# Mutations in a nanobody directed at an antitoxin domain

A largely helical surface that mixes nonpolar side chains with acidic and other polar groups poses a double problem: a binder has to cover the nonpolar patches while replacing the hydrogen bonds that buried polar groups would otherwise make with water. The site studied here belonged to an antitoxin Xre/MbcA/ParS-like toxin-binding domain-containing protein from Rhodanobacteraceae, and the binder was a 115-residue nanobody. All structures and effects on binding were computed, not measured.

Target sequence: MRQAVRSSKASDSLRNVSEELRGLDRVRDAAVQRAFSVLEEQHAAIAHLVIQSIGDRQRAARWMCMHQRAFGGRSAYDLLAEGDVDTVCDRLTANMPVPTIASQRDAAY

Starting nanobody: QLQLVESGGGLVQAGGSMRLSCAASRNINDFLVGWHRQAPGKQRELVAKILLDWSRYADSVKGRFTISRDNTKNTVYLQMNSLKVEDTAVYYCAAYDFKLRTTYWGQGTQVTVSS

Computed backbone of the complex, before any changes:
């Protein structure tokens, strides 16, 4: 077992844990973006829909990887891999409001 | 801001076809556009919606209705085939702007299906 210099053995260990976790985050972030590039190549319309709904490409790429209760704890990629485009797109468009007739006239602004 | 004008409604015999148009006053390519309908005594319901190349239909119209768009004319269409008496309703076009989180509605067009 290698013994650390006298400064702080616990501090060095936590520094290594922190550095390792940050490294894994960078690897994951790169994979998240590469996955979205694959989506853009193979399902361009879906990729565009996610960007439009979420707001920007970077957040859209992260959204695709999120485990969601609406998907039974799976990601949007898991559903697309099974061929279930509609559940993913229904989720992205679920927030379209259906106003009353009076609200319709007021919302014309 | 944005105006939507529905057209193409009228009287049609059961089994017939009709195409509704929703003309927008400006580009709505990035909007979620839907057709809704309200039959007498019922609540307004979604019939079909489209965003880019993706579209979705209510179960009651699947296989009979087709939503489509012509971006050069800022127009979204609803092609209605094999019409039934229960399709009788006022049909409304709606467009949702994701940026403003705002829905715009047209005035509606009456579709009446006679047996």
């Amino acid at each position: 077992m290698r013994q650390a210099v006298r400064s702080s053995k616990a501090s060095d260990s936590l520094r290594n844990v922190s550095e390792e976790l940050r490294g894994l985050d960078r690897v994951r972030d790169a994979a998240v973006q590469r996955a979205f590039s694959v989506l853009e190549e193979q399902h361009a319309a879906i990729a565009h829909l996610v960007i439009q709904s979420i707001g920007d490409r970077q957040r859209a790429a992260r959204w695709m990887c999120m485990h969601q209760r609406a998907f039974g704890g799976r990601s949007a990629y898991d559903l697309l891999a099974e061929g279930d485009v509609d559940t993913v797109c229904d989720r992205l468009t679920a927030n379209m409001p259906v106003p009353t007739i009076a609200s319709q006239r007021d919302a014309a602004y | 801001q944005l105006q939507l004008v529905e057209s193409g409604g009228g009287l049609v015999q059961a089994g017939g076809s009709m195409r509704l148009s929703c003309a927008a006053s400006r580009n709505i390519n990035d909007f979620l556009v839907g057709w809704h309908r309200q039959a007498p005594g019922k609540q307004r319901e979604l019939v079909a919606k489209i965003l880019l190349d993706w579209s979705r239909y209510a179960d009651s119209v699947k296989g009979r209705f087709t939503i489509s768009r012509d971006n050069t004319k800022n127009t979204v269409y609803l092609q209605m085939n094999s019409l039934k008496v229960e399709d009788t309703a006022v049909y409304y076009c709606a467009a949702y702007d994701f940026k403003l989180r705002t829905t715009y509605w047209g005035q509606g067009t009456q579709v009446t299906v006679s047996s």

Residues were numbered sequentially along each chain, without an antibody numbering scheme. Each step made one mutation in the parent, the best design up to that point.

(1) G34→I enlarged a CDR1 glycine that only grazed target M96. With this mutation in the binder, predicted affinity held about level, and the parent was kept. The isoleucine packed against M96, and in a shifted pose binder R44 hydrogen-bonded to the backbone of target P99, but these contacts brought no evident benefit.

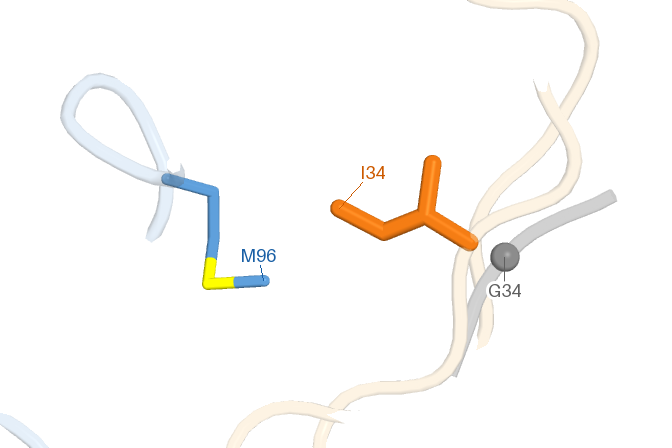
G34→I beside target M96, with the old residue in gray, the new one in orange and target residues in blue. The close-ups each come from a single predicted structure, whose polar contacts are dashed; some don't hold up in repeat predictions, and the text doesn't count them.

(2) D53→S removed a negative charge from CDR2, at a position in marginal contact with target A45. For this variant, modelled binding improved, and it became the parent. The serine was just as peripheral, but the pose shifted. The binder's D30 backbone hydrogen-bonded to target Q52, and binder L52 and W54 gained packing on target L49 and D90, respectively, while binder R56 lost its salt bridge to target D86. The benefit was probably indirect.

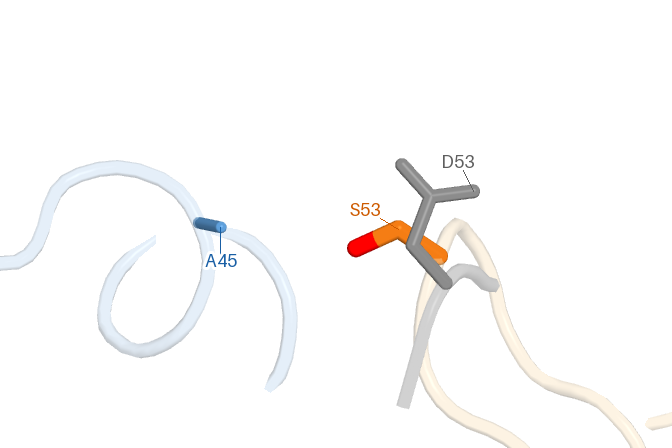
D53→S beside target A45.

(3) L52→D put a carboxylate in place of a CDR2 leucine that lay against target H48 and L49. Predicted binding afterward was weaker, and the mutation was dropped. The aspartate touched target A45 instead, the pose moved, and binder D30 lost its hold on target Q52. Giving up nonpolar packing without gaining a polar partner was the likely cost.

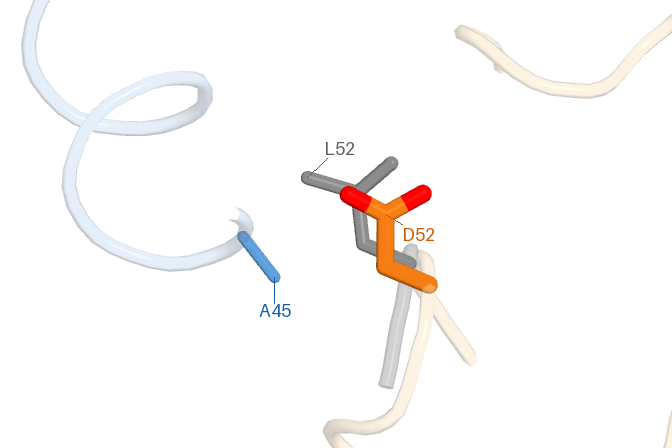
L52→D near target A45, with the parent laid onto the new pose.

(4) W54→Q replaced a CDR2 tryptophan that covered target L49, C89, D90 and T93 and hydrogen-bonded to D86. Computed binding deteriorated sharply against the parent, which was retained. No reliable pose emerged. Glutamine can donate a hydrogen bond, but presumably could not replace the broad indole surface.

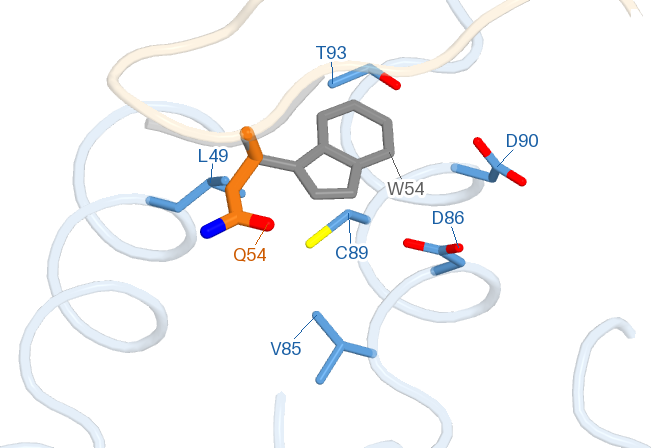
W54→Q laid onto the parent's pose, among target L49, D86, C89, D90 and T93.

(5) F98→K was evaluated in CDR3, where the phenylalanine rested on target S53. This binder was predicted to bind more weakly than the parent and was set aside. Lysine still reached that serine, and binder Y96 gained contact with target P97, but the hydrogen bond from the binder's D30 backbone to target Q52 disappeared. A flexible, charged chain may have suited this uncharged spot less than a ring.

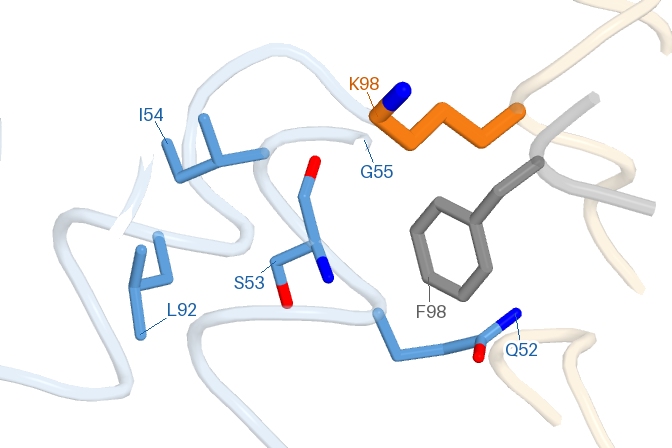
F98→K near target Q52, S53 and L92.

(6) R56→L exchanged a CDR2 arginine that packed against target D86 and D90 and formed a salt bridge with the latter. With leucine in place, predicted affinity fell steeply, so the parent stood. The variant could not be placed with confidence. A nonpolar side chain probably left the target's acids without a partner.

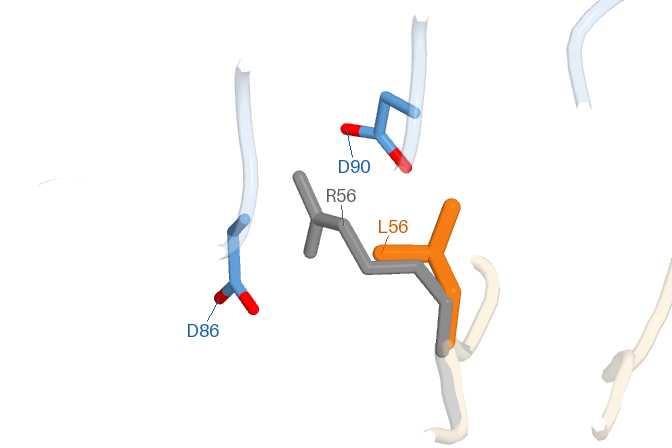
R56→L laid onto the parent's pose, beside target D86 and D90.

(7) K49→Q altered a CDR2 lysine that lay against target T93 and hydrogen-bonded to its side chain and backbone. For this variant, modelled binding deteriorated greatly, and lysine was kept. There was no dependable pose to inspect, but the shorter, neutral glutamine may have been unable to reach the threonine.

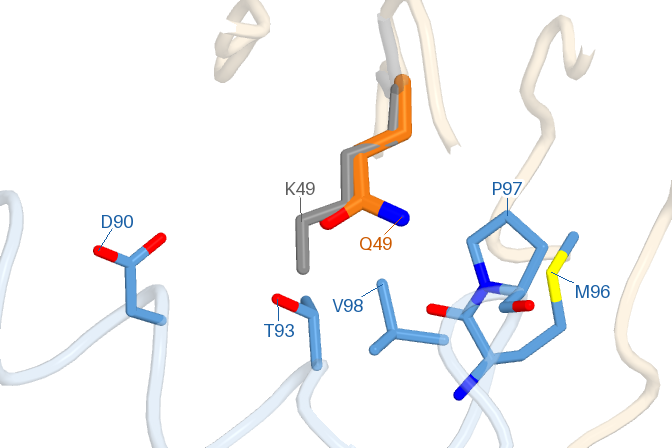
K49→Q laid onto the parent's pose, near target D90, T93 and M96.

(8) R56→K changed the binder's cationic group facing target D86 and D90. Binding after this mutation was predicted to be far weaker, and the parent remained. No credible pose was obtained. Positive charge alone appeared insufficient, suggesting a need for arginine's reach or its flat, hydrogen-bonding guanidinium group.

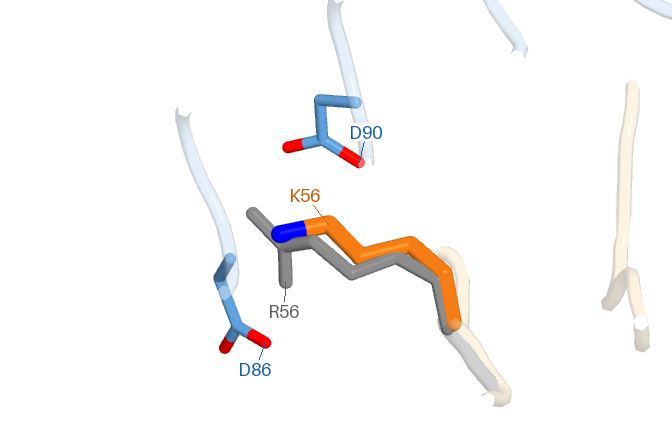
R56→K laid onto the parent's pose, beside target D86 and D90.

(9) R56→Y offered the same target aspartates a phenol in place of arginine. Computed binding dropped far below that of the parent, which was again retained. The binder's placement was uncertain, and a bulky neutral ring with a hydroxyl was apparently no substitute for the salt bridge.

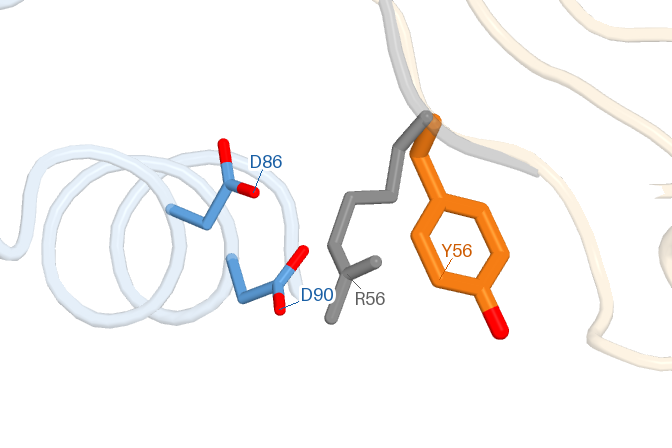
R56→Y laid onto the parent's pose, beside target D86 and D90.

(10) L51→F was evaluated at a CDR2 leucine that touched target L49. This binder was predicted to bind more strongly and became the parent. The ring spanned target H48 and L49, and the pose shifted. Binder D30 traded its contacts with target Q52 for a hydrogen bond to H48, binder L52 moved from target L49 to A45, and binder R56 regained its salt bridge to target D86. Both the broader packing and the rearrangement may have helped.

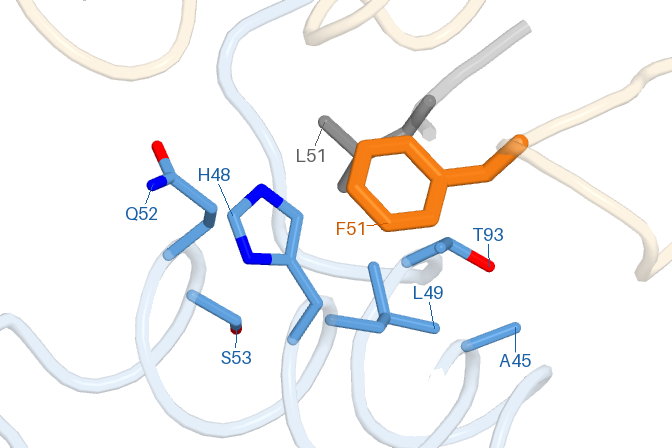
L51→F among target A45, H48, L49 and Q52.

(11) W54→S shortened the binder residue that now hydrogen-bonded to target D86 and lay over C89 and T93. With serine there, predicted affinity fell heavily, and tryptophan stayed. As with glutamine, no trustworthy pose resulted, consistent with a need for the large ring.

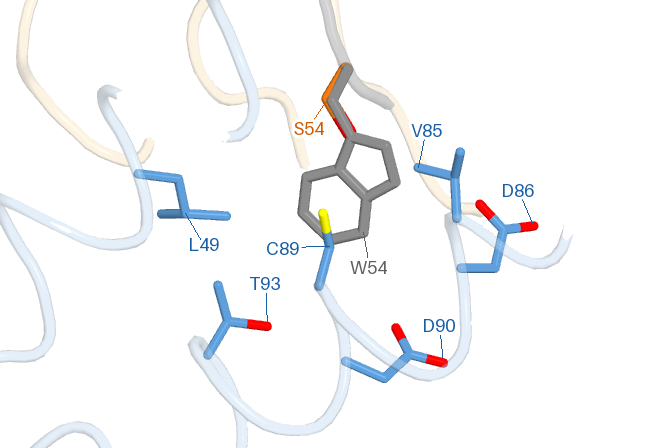
W54→S laid onto the parent's pose, near target D86, C89 and T93.

(12) K49→Q was repeated in the F51 parent, whose lysine hydrogen-bonded to target T93. For this variant, modelled binding deteriorated, and it was discarded. Glutamine made no consistent contact with the target. In the shifted pose, binder W54 gained packing on target I46 and L49 but lost its bond to D86, and binder L32 left target T93. The lysine probably helped keep the interface aligned.

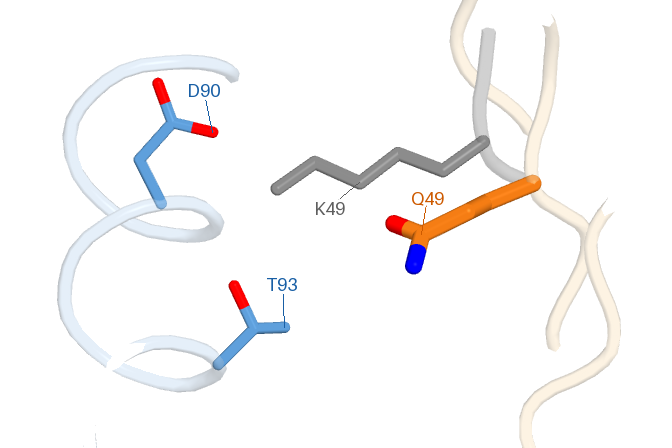
K49→Q near target D90 and T93.

(13) L52→D was also repeated, with the binder's leucine now against target A45 and H48. Predicted binding afterward was stronger, and the mutation was carried forward. Aspartate kept the A45 contact and hydrogen-bonded to H48, while binder D30 regained packing on target Q52. The parents here and in step 3 differed only by L51→F, so that mutation had probably positioned binder residue 52 where a carboxylate could find a partner.

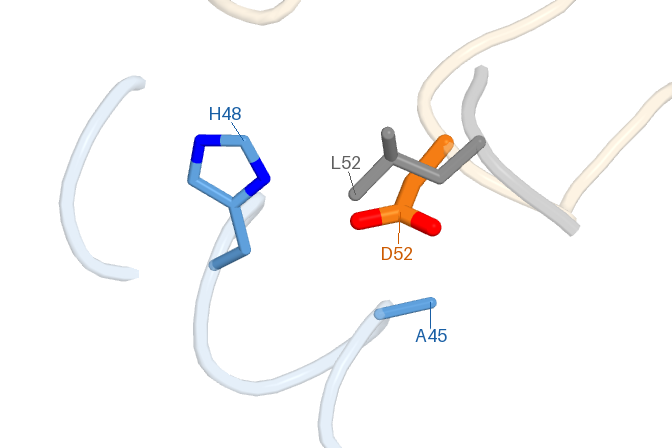
L52→D beside target A45 and H48.

(14) N29→D added a charge in CDR1, where the asparagine only brushed target H48. Computed binding held about steady against the parent, which was kept. The aspartate likewise made little contact, probably too little for its charge to matter.

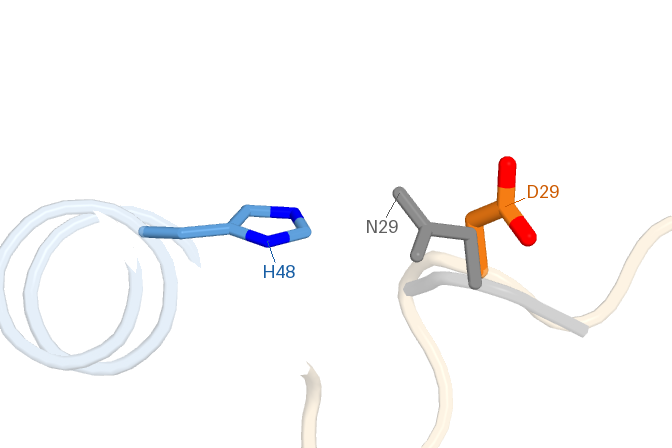
N29→D near target H48.

(15) F98→H was evaluated with the binder's phenylalanine now contacting target L49, Q52 and S53. This binder was predicted to bind far more weakly and was not pursued. Histidine kept target Q52 and S53 but lost L49. The smaller, more polar ring probably covered the patch poorly, although the contacts alone hardly explained so large a drop.

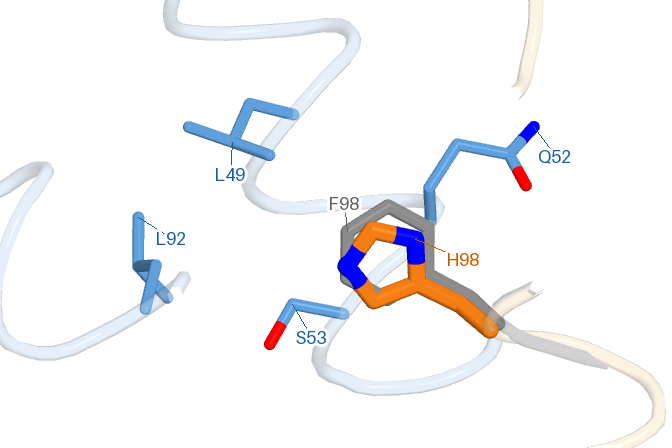
F98→H among target L49, Q52, S53 and L92.

(16) R56→H replaced the binder arginine, now salt-bridged to target D86 and D90. With histidine in place, predicted affinity fell, and arginine was retained. The pose shifted, and a hydrogen bond to D90 replaced the salt bridges. The shorter, mostly neutral imidazole seemed only a partial substitute.

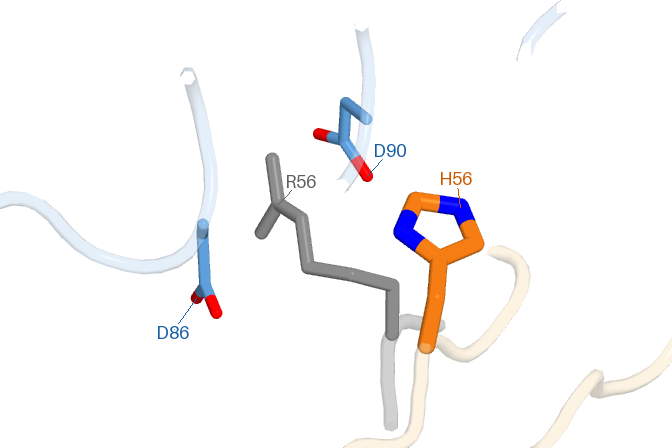
R56→H beside target D86 and D90.

(17) F98→Y added a hydroxyl to the CDR3 ring lying on target L49, Q52 and S53. For this variant, modelled binding persisted essentially unchanged, and the parent stayed. Tyrosine preserved that packing and hydrogen-bonded to target N95 and the backbone of L92. These bonds may merely have repaid the cost of taking the hydroxyl out of water.

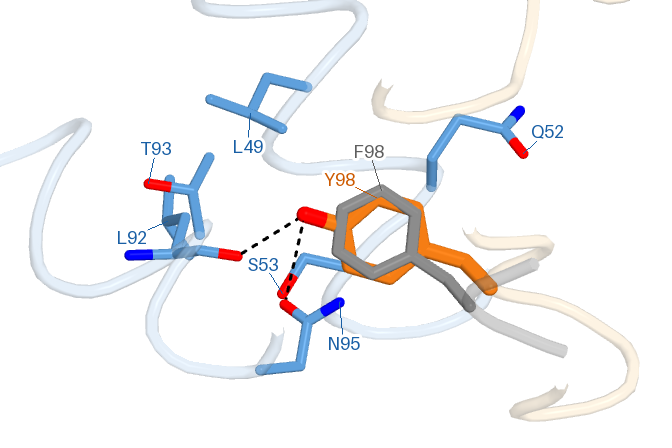
F98→Y among target L49, Q52, S53, L92 and N95, with the parent laid onto the new pose.

The best design was that of step 13, carrying D53→S, L51→F and L52→D, all in CDR2. It was predicted to bind far better than the starting nanobody, with moderate confidence in the modelled interface.

Final nanobody: QLQLVESGGGLVQAGGSMRLSCAASRNINDFLVGWHRQAPGKQRELVAKIFDSWSRYADSVKGRFTISRDNTKNTVYLQMNSLKVEDTAVYYCAAYDFKLRTTYWGQGTQVTVSS

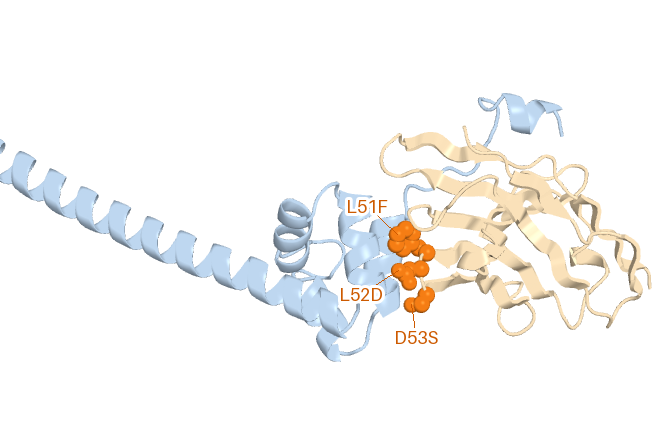
The final complex, with the target in pale blue, the binder in pale orange and the side chains that differ from the start as orange spheres.

For this target, the predictions favored an interface built around CDR2. Binder position 54 called for tryptophan to cover target C89 and T93 and bond to D86, position 56 for arginine to pair with target D86 and D90, and position 49 for lysine to reach target T93. Every replacement tried at these positions weakened predicted binding, even lysine for arginine.

Around target H48, L49 and Q52, the predictions favored phenylalanine at binder position 51 and phenylalanine or tyrosine at 98, where lysine and histidine were best avoided. They preferred serine to aspartate at binder position 53. Aspartate at binder position 52 was favored only alongside F51, where it could hydrogen-bond to target H48, and was disfavored in the pose that gave it no such partner.